The target is 2-C-methyl-D-erythritol 2,4-cyclodiphosphate synthase from Alphaproteobacteria: MTQFVTRLGTGFDVHAFTEGDHVWLGGVKIPADRGVLAHSDGDVALHALTDALLGAIADGDIGTHFPPSDEKWRGAASDQFLAHACELVRARGGKIDHLDVTVLAEAPRIGAHREAIRQRIAEVAGVPLSSVSIKATTTEKLGFVGRAEGLAAQAAATVRFPETVHTESD

The starting design is a 75-residue minibinder: HHHSLRERRRLLVKRAARNFFASLLLLLDGEDPEDMERIIEKIFDLQARAIDKASKELAEDFREFFEEFMREFFQ

In silico complex, binder last:
Amino acid sequence: MTQFVTRLGTGFDVHAFTEGDHVWLGGVKIPADRGVLAHSDGDVALHALTDALLGAIADGDIGTHFPPSDEKWRGAASDQFLAHACELVRARGGKIDHLDVTVLAEAPRIGAHREAIRQRIAEVAGVPLSSVSIKATTTEKLGFVGRAEGLAAQAAATVRFPETVHTESD
Amino acid sequence: HHHSLRERRRLLVKRAARNFFASLLLLLDGEDPEDMERIIEKIFDLQARAIDKASKELAEDFREFFEEFMREFFQ
Repeated sequence: MTQFVTRLGTGFDVHAFTEGDHVWLGGVKIPADRGVLAHSDGDVALHALTDALLGAIADGDIGTHFPPSDEKWRGAASDQFLAHACELVRARGGKIDHLDVTVLAEAPRIGAHREAIRQRIAEVAGVPLSSVSIKATTTEKLGFVGRAEGLAAQAAATVRFPETVHTESD
Repeated sequence: HHHSLRERRRLLVKRAARNFFASLLLLLDGEDPEDMERIIEKIFDLQARAIDKASKELAEDFREFFEEFMREFFQ
């Protein structure tokens, strides 16, 4: 008899600010008075989600699958990382039930972009819009986020996996 | 050493809560402990509410372990 077991994967990512006029968050380009220092587009939300999904399958992290030393990832859109992680989850028989991201930043504000971000994540991950949640909060001027030195994201991925149970009594 | 499905789920949730707690400690390193505790609790509550949308059972376990880590670190 096959049952589903739920796993909760988590992810966390940070990037320093640099000169620029936009940031990528959740696959959406958001105007800002700075950019993000990264080998990819620096999308902390998609990176955290990618790590959460990889964590749910116990298969390394974003650096293992998308090494910064690999030239093909220079400037790459982070939706490719998320899409790959979702593919790996499904290849192992997993079903993605919920994706959640908390953006930790003093700026930029994401409120006006919240629905676009949810829609983009749902599209890339191949899940219903109702399965995607995004929130943002400040750290009330504390830490490097509060000093406006960078931004961070935390993510959770709720995934179901089939578990083969012995047919005889336990 | 054989774990039930519930025990295995709780072990995974505890690991997740520990990872979130550790990440928040790193993010706020060097700040006043009372300020750290307040902000970590705020962010934890946002995360727990998000998990609750997927599973009340996961969220209950997550809250239990996060509160345990909060007590151990700040008490």

The site spans the target's β-strands and an adjoining loop and helix. Binder helix 1 runs from target Val5, Arg7 and Leu8 toward target Phe12, Phe144 and Val145. Binder helix 2 returns past target Leu142, Glu140, Leu104 and Asp100, and helix 3 meets target Thr6 and Leu8.

All structures and effects on binding here are computed estimates, not measurements. Each variant makes one substitution in the template, meaning the best binder design so far, initially the starting sequence.

Problem 1. Is the p.Ser23Phe variant predicted to be a stronger binder?

Solution. No, it is predicted to bind about as well. Binder Ser23, in helix 1, rests against target Phe12. Phenylalanine keeps that contact and reaches target Val14, but binder Leu27 loses touch with target Phe12. The ring may simply trade one nonpolar contact for another. The template keeps serine.

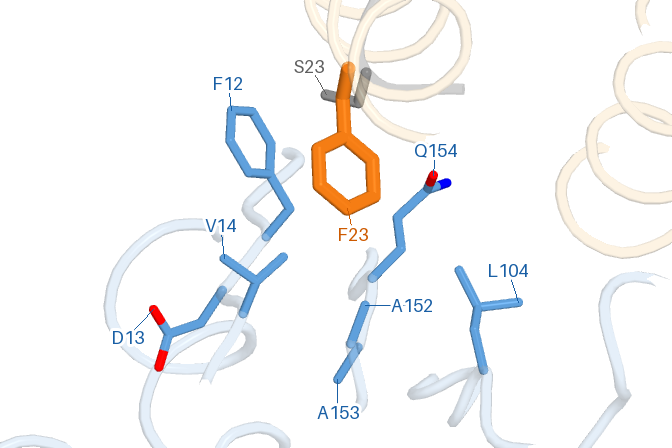
The p.Ser23Phe substitution near target Phe12, Val14 and Gln154, with the old side chain gray, the new one orange and target residues blue. The close-ups each come from a single predicted structure, whose polar contacts are dashed; some don't hold up in repeat predictions, and the text doesn't count them.

Problem 2. Is the p.Ala16Met variant predicted to be the better binder here?

Solution. No, it is predicted to be worse. Binder Ala16, in helix 1, lies against target Leu8, and methionine touches both Leu8 and Gly9 of that strand. The helix probably sits too close to the strand to house a long side chain comfortably, despite the added contact. Alanine stays.

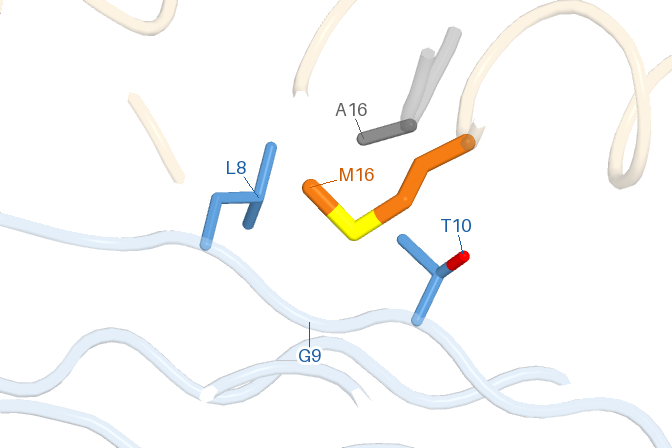
The p.Ala16Met substitution beside target Leu8, Gly9 and Thr10.

Problem 3. Should we expect p.Leu27Glu to leave binding intact, or change it?

Solution. Expect a large change for the worse. Binder Leu27, in helix 1, nestles among target Phe12, Phe144 and Val145. With glutamate, the binder cannot be placed reliably on the target, so its new contacts are unknown. A likely cause is the cost of stripping water from a carboxylate to bury it in a hydrophobic patch. Leucine stays.

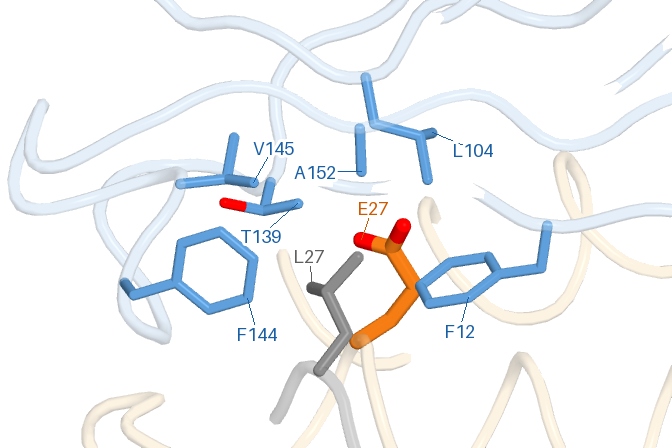
The p.Leu27Glu variant laid onto the template's pose, near target Phe12, Phe144 and Val145.

Problem 4. Relative to the template, would p.Leu58Tyr be expected to raise or lower binding?

Solution. Lower it, most likely. Either side chain at this helix 3 position contacts target Thr6. In helix 1, however, binder Arg8 loses its salt bridge to target Glu163, and binder Leu12 parts from target Arg7. Fitting the larger ring may shift the neighboring helix. The template is unchanged.

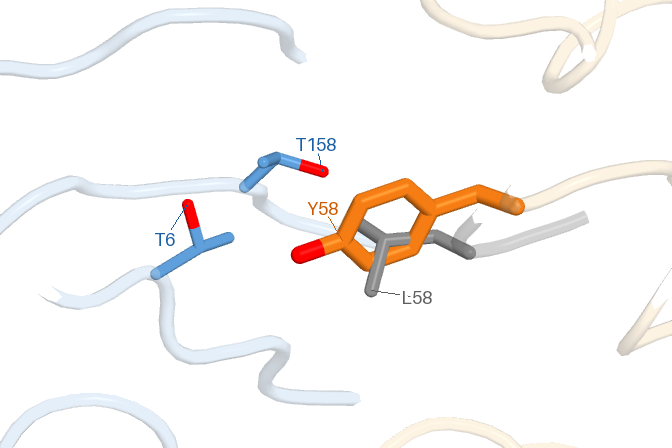
The p.Leu58Tyr substitution with target Thr6 and Thr158.

Problem 5. Is the p.Ser23Leu variant modelled as a stronger binder?

Solution. No, it is modelled as a weaker one. Like serine, leucine touches only target Phe12, and binder Leu12 loses its contact with target Arg7. Unlike phenylalanine, this branched side chain does not reach target Val14, so it may disturb the fit with nothing in return. Serine stays.

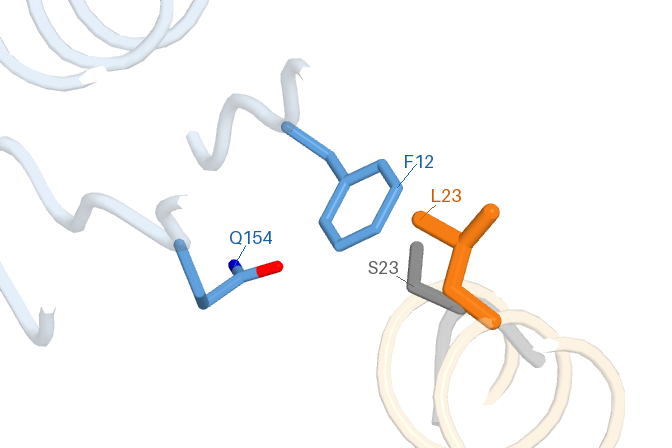
The p.Ser23Leu substitution with target Phe12 and Gln154.

Problem 6. Is the p.Lys53His variant predicted to be the better binder?

Solution. No, it is predicted to be comparable. Binder Lys53, in helix 2, only grazes target His98 and Ser133, and histidine just brushes target His98. Neither side chain seems engaged enough to matter much, and the template keeps lysine.

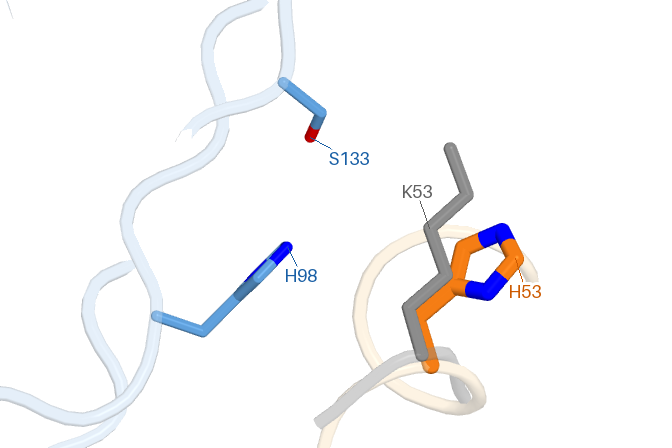
The p.Lys53His substitution near target His98 and Ser133.

Problem 7. Should we expect p.Leu12Asn to leave binding intact, or change it?

Solution. Expect a change for the better. Binder Leu12, in helix 1, leans on target Arg7. Asparagine preserves that contact and adds a hydrogen bond to the backbone of target Leu8, although binder Leu5 loses contact with target Glu163. A short amide plausibly suits this spot because it can satisfy an exposed backbone group on the strand. This variant becomes the template.

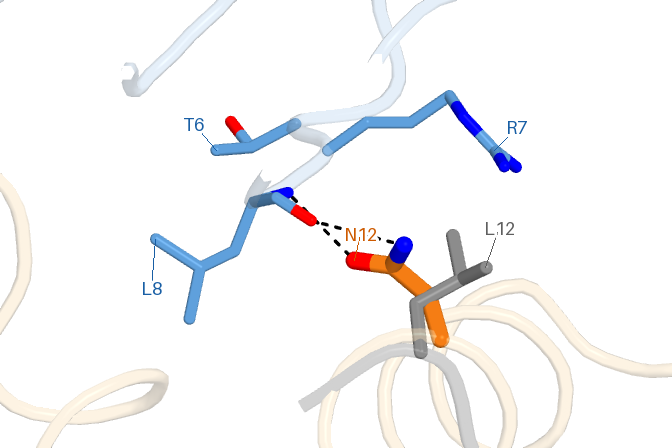
The p.Leu12Asn substitution beside target Thr6, Arg7 and Leu8.

Problem 8. Relative to the template, would p.Arg8Ala be expected to raise or lower binding?

Solution. Raise it, most likely. Binder Arg8, in helix 1, lies against target Glu163 and forms a salt bridge with it, whereas alanine has no lasting target contact. Binder Leu24 also loses touch with target Gln154. These losses do not explain the gain, though exposed salt bridges often contribute little. The template now carries Ala8 along with Asn12.

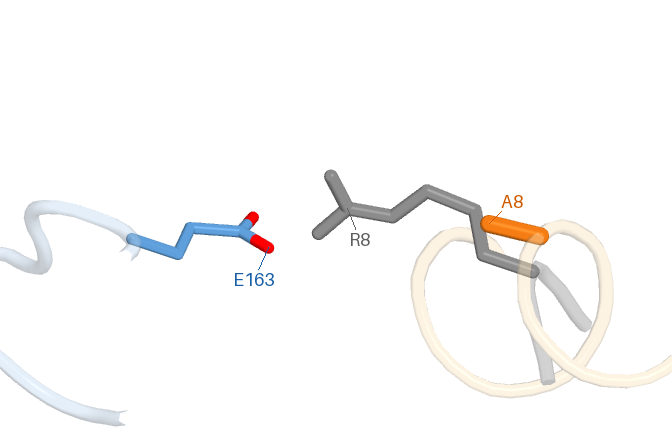
The p.Arg8Ala substitution near target Glu163.

Problem 9. Is the p.Ala50Arg variant predicted to bind more strongly?

Solution. No, it is predicted to bind about as well. Binder Ala50, in helix 2, touches target Asp100. Arginine keeps the contact, forms a salt bridge with that aspartate and hydrogen-bonds to target Thr102, but it also brings positive charge close to target Lys135. Repulsion may cancel the benefit of the new bonds. Alanine stays.

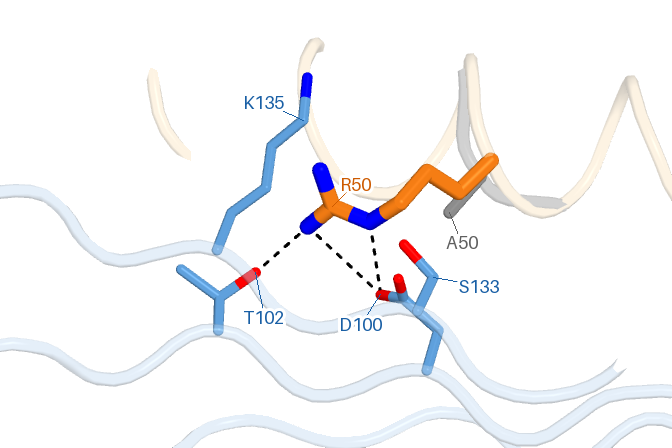
The p.Ala50Arg substitution among target Asp100, Thr102 and Lys135.

Problem 10. Is the p.Arg9Gln variant predicted to be the better binder here?

Solution. Yes, it is predicted to be better. Binder Arg9, in helix 1, has no consistent partner on the target. Glutamine hydrogen-bonds to the backbone of target Thr6, and binder Val13 gains contact with target Leu8. As at binder position 12, a neutral amide appears to help seat the helix along the strand. Gln9 joins Ala8 and Asn12 in the template.

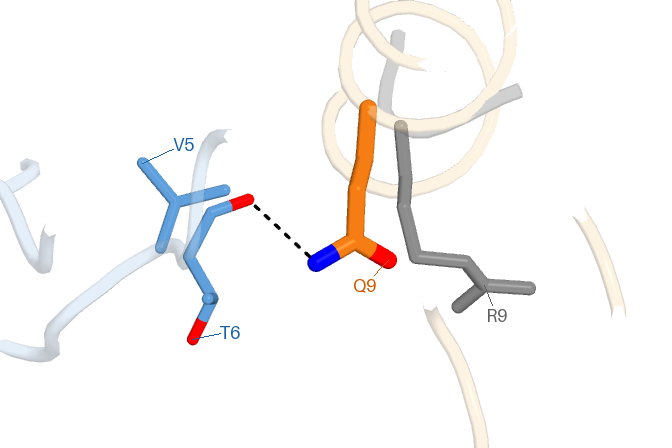
The p.Arg9Gln substitution beside target Val5 and Thr6.

Problem 11. Should we expect p.Ile43Gln to preserve binding, or change it?

Solution. Expect a change for the worse. Binder Ile43, in helix 2, meets target Leu104, as does glutamine. Binder Leu24 regains target Gln154, but binder Val13 leaves target Leu8, and the hydrogen bonds that the template's Asn19 makes to target Thr10 disappear. An amide is probably a poor partner for a nonpolar leucine, and the mismatch may carry over to helix 1. Isoleucine stays.

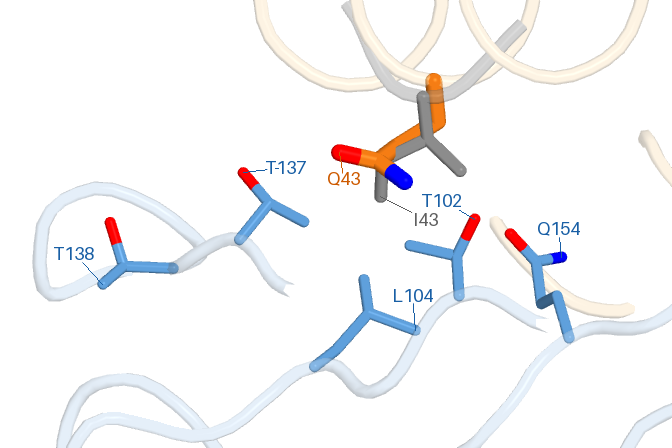
The p.Ile43Gln substitution near target Leu104, Thr137 and Gln154.

Problem 12. Relative to the template, would p.Asn12Trp be expected to raise or lower binding?

Solution. Lower it, most likely. Tryptophan keeps the contact with target Arg7 and reaches target Ala56, but gives up the hydrogen bond to the backbone of target Leu8. Binder Asn19 and Lys42 also lose their bonds to target Thr10 and Thr138, respectively. Gains elsewhere, including a hydrogen bond from binder Gln47 to target Asp100, apparently fail to compensate. Asparagine stays.

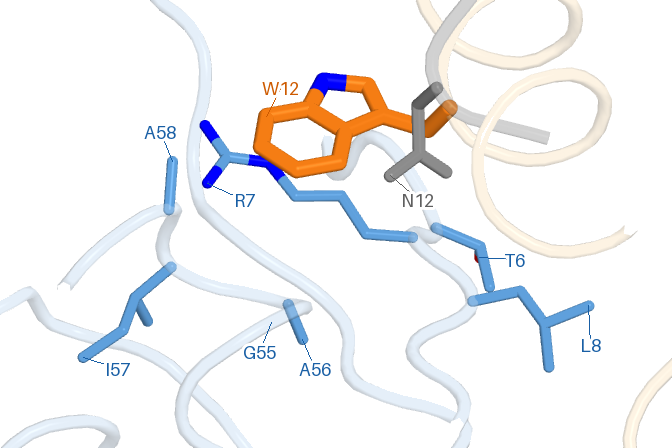
The p.Asn12Trp substitution near target Arg7, Leu8 and Ala56.

Problem 13. Is the p.Leu46Met variant modelled as a stronger binder?

Solution. No, its modelled binding is about the same. In helix 2, leucine and methionine both rest against target Lys135 and Thr137, so one medium-sized nonpolar side chain seems able to replace the other. Binder Val13 loses target Leu8 and binder Lys42 loses its bond to the backbone of target Thr138, with little apparent cost. The template keeps leucine.

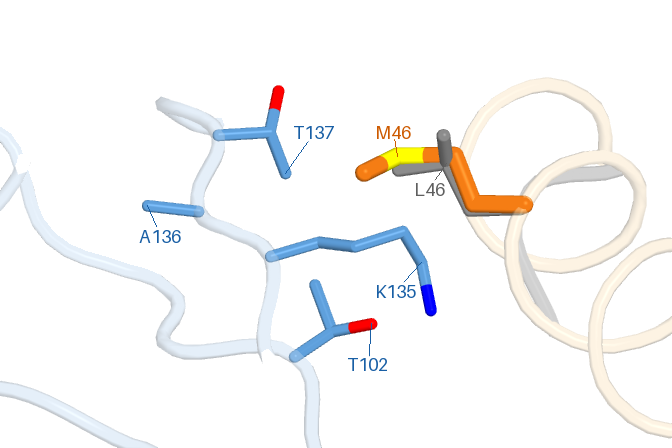
The p.Leu46Met substitution beside target Lys135 and Thr137.

Problem 14. Is the p.Ala16Leu variant predicted to be the better binder?

Solution. No, it is predicted to be far worse. In the template, binder Ala16 touches target Leu8, and its backbone hydrogen-bonds to target Thr10. Leucine spreads across target Leu8, Gly9 and Thr10 but loses that bond. Helix 2 gains contacts, yet binder Asn12 no longer leans on target Arg7, binder Val13 leaves target Leu8, and binder Asn19 loses its bond to the backbone of target Thr10. Together with the methionine result, this suggests that bulk here wedges helix and strand apart. Alanine stays.

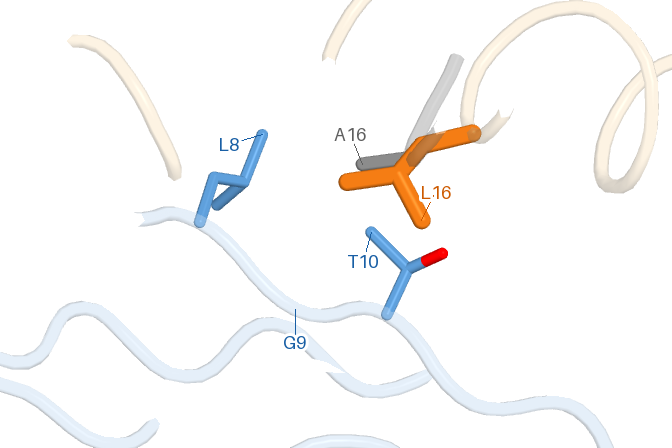
The p.Ala16Leu substitution beside target Leu8, Gly9 and Thr10.

Problem 15. Should we expect p.Asn12Tyr to leave binding intact, or change it?

Solution. Expect it to become much worse. Tyrosine lies against target Arg7 and hydrogen-bonds to it, but the bond to the backbone of target Leu8 is gone. Binder Asn19 loses its bonds to target Thr10 and binder Gln47 leaves target Ala156, while binder Leu24 regains target Gln154. As with tryptophan, a large ring seems unable to replace the short amide's link to the backbone. Asparagine stays.

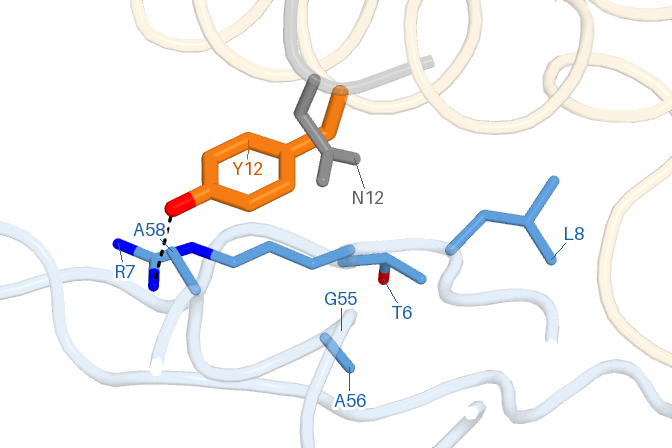
The p.Asn12Tyr substitution near target Thr6, Arg7 and Leu8.

Problem 16. Relative to the template, would p.Leu58Met be expected to raise or lower binding?

Solution. Lower it sharply, most likely. Binder Leu58 touches target Thr6, and methionine extends to target Arg7 and Leu8 as well. Binder Lys53 gains target His98, but binder Val13 loses target Leu8, and binder Gln9 and Asn19 lose their bonds to the target backbone. Like tyrosine at this position, the longer side chain may unsettle helix 1. Leucine stays.

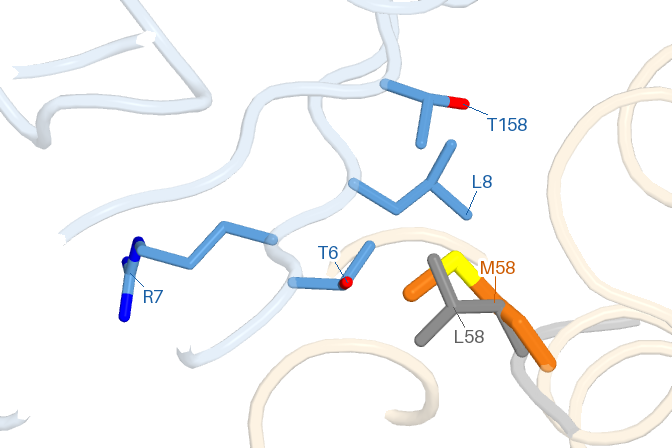
The p.Leu58Met substitution with target Thr6, Arg7, Leu8 and Thr158.

Problem 17. Is the p.Asp35Tyr variant predicted to be a stronger binder?

Solution. No, it is predicted to be much weaker. Binder Asp35, in helix 2, sits against target Leu142, which tyrosine only skims. Farther away, binder Val13 loses target Leu8 and binder Asn19 loses its hydrogen bonds to target Thr10. The ring may fit poorly beside the target loop and shift the binder, though the local contacts hardly explain so large a drop. Aspartate stays.

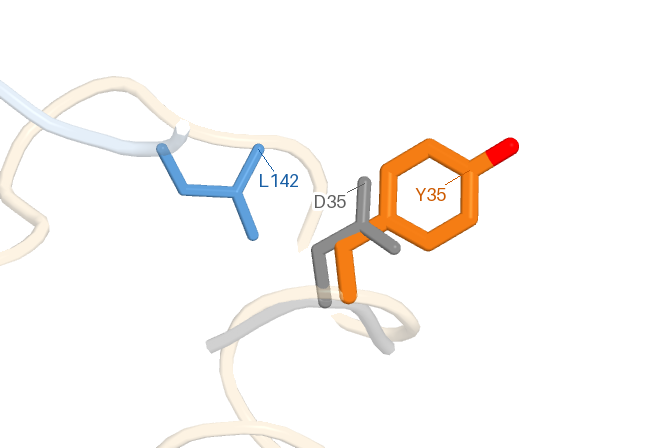
The p.Asp35Tyr substitution near target Leu142.

Problem 18. Is the p.Asp32Ser variant predicted to be the better binder here?

Solution. No, it is predicted to be comparable. Binder position 32 lies in the loop between helices 1 and 2, where neither aspartate nor serine keeps a contact with the target, which probably explains the tolerance. Binder Val13 loses touch with target Leu8 without evident penalty. The template is unchanged.

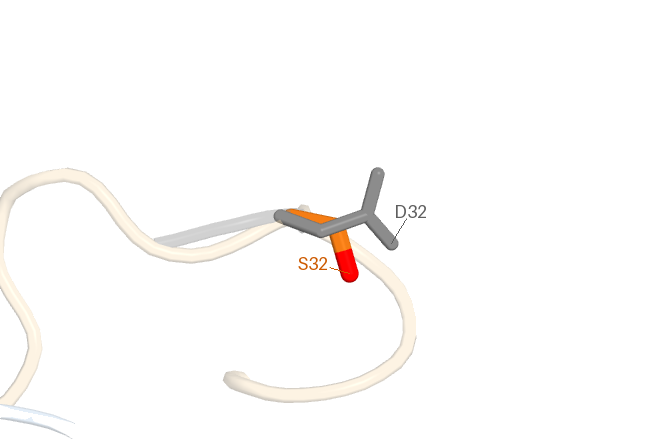
The p.Asp32Ser substitution, with no target residue close enough to be drawn.

The best design overall carries p.Arg8Ala, p.Arg9Gln and p.Leu12Asn. It is predicted to bind far better than the starting design, and its interface is modelled with confidence.

Its sequence is: HHHSLREAQRLNVKRAARNFFASLLLLLDGEDPEDMERIIEKIFDLQARAIDKASKELAEDFREFFEEFMREFFQ

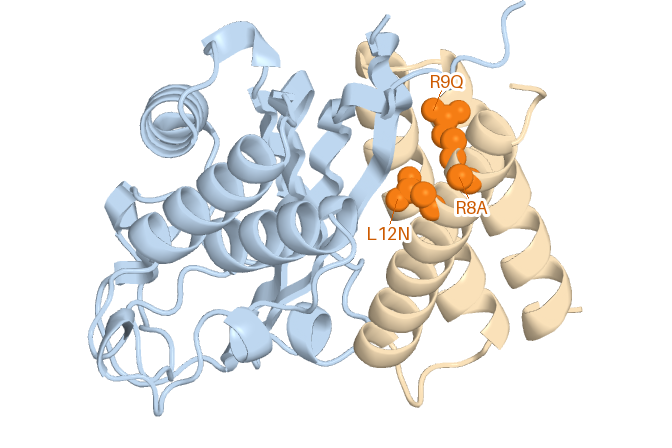
The whole final complex, with the target pale blue, the binder pale orange and the side chains that differ from the start as orange spheres.

Against this target, the predictions favor a binder whose first helix lies close along the strand from target Thr6 to Thr10. Neutral amides at binder positions 9, 12 and 19 hydrogen-bond to that backbone, and a small alanine at 16 seems to permit the close approach. At binder position 8, alanine is preferred to a salt-bridging arginine, for reasons the contacts leave unclear.

They also favor keeping binder Leu27 in the patch formed by target Phe12, Phe144 and Val145, binder Ile43 on target Leu104, binder Leu58 on target Thr6 and binder Asp35 beside target Leu142. Salt bridges from binder Glu31 to target Arg147, and from binder Arg38 and Lys42 to target Glu140, appear in both the starting and final models, though no variant tests them. The substitutions tried at binder positions 32, 46, 50 and 53 make little difference, and larger residues at 23 bring no gain.

On the binder, the predictions argue against bulk at 16, aromatic rings at 12 or 35, longer side chains at 58, negative charge at 27 and a polar amide at 43. Touching more of the target is not enough to improve predicted binding, especially when it costs helix 1 its hydrogen bonds to the target's backbone.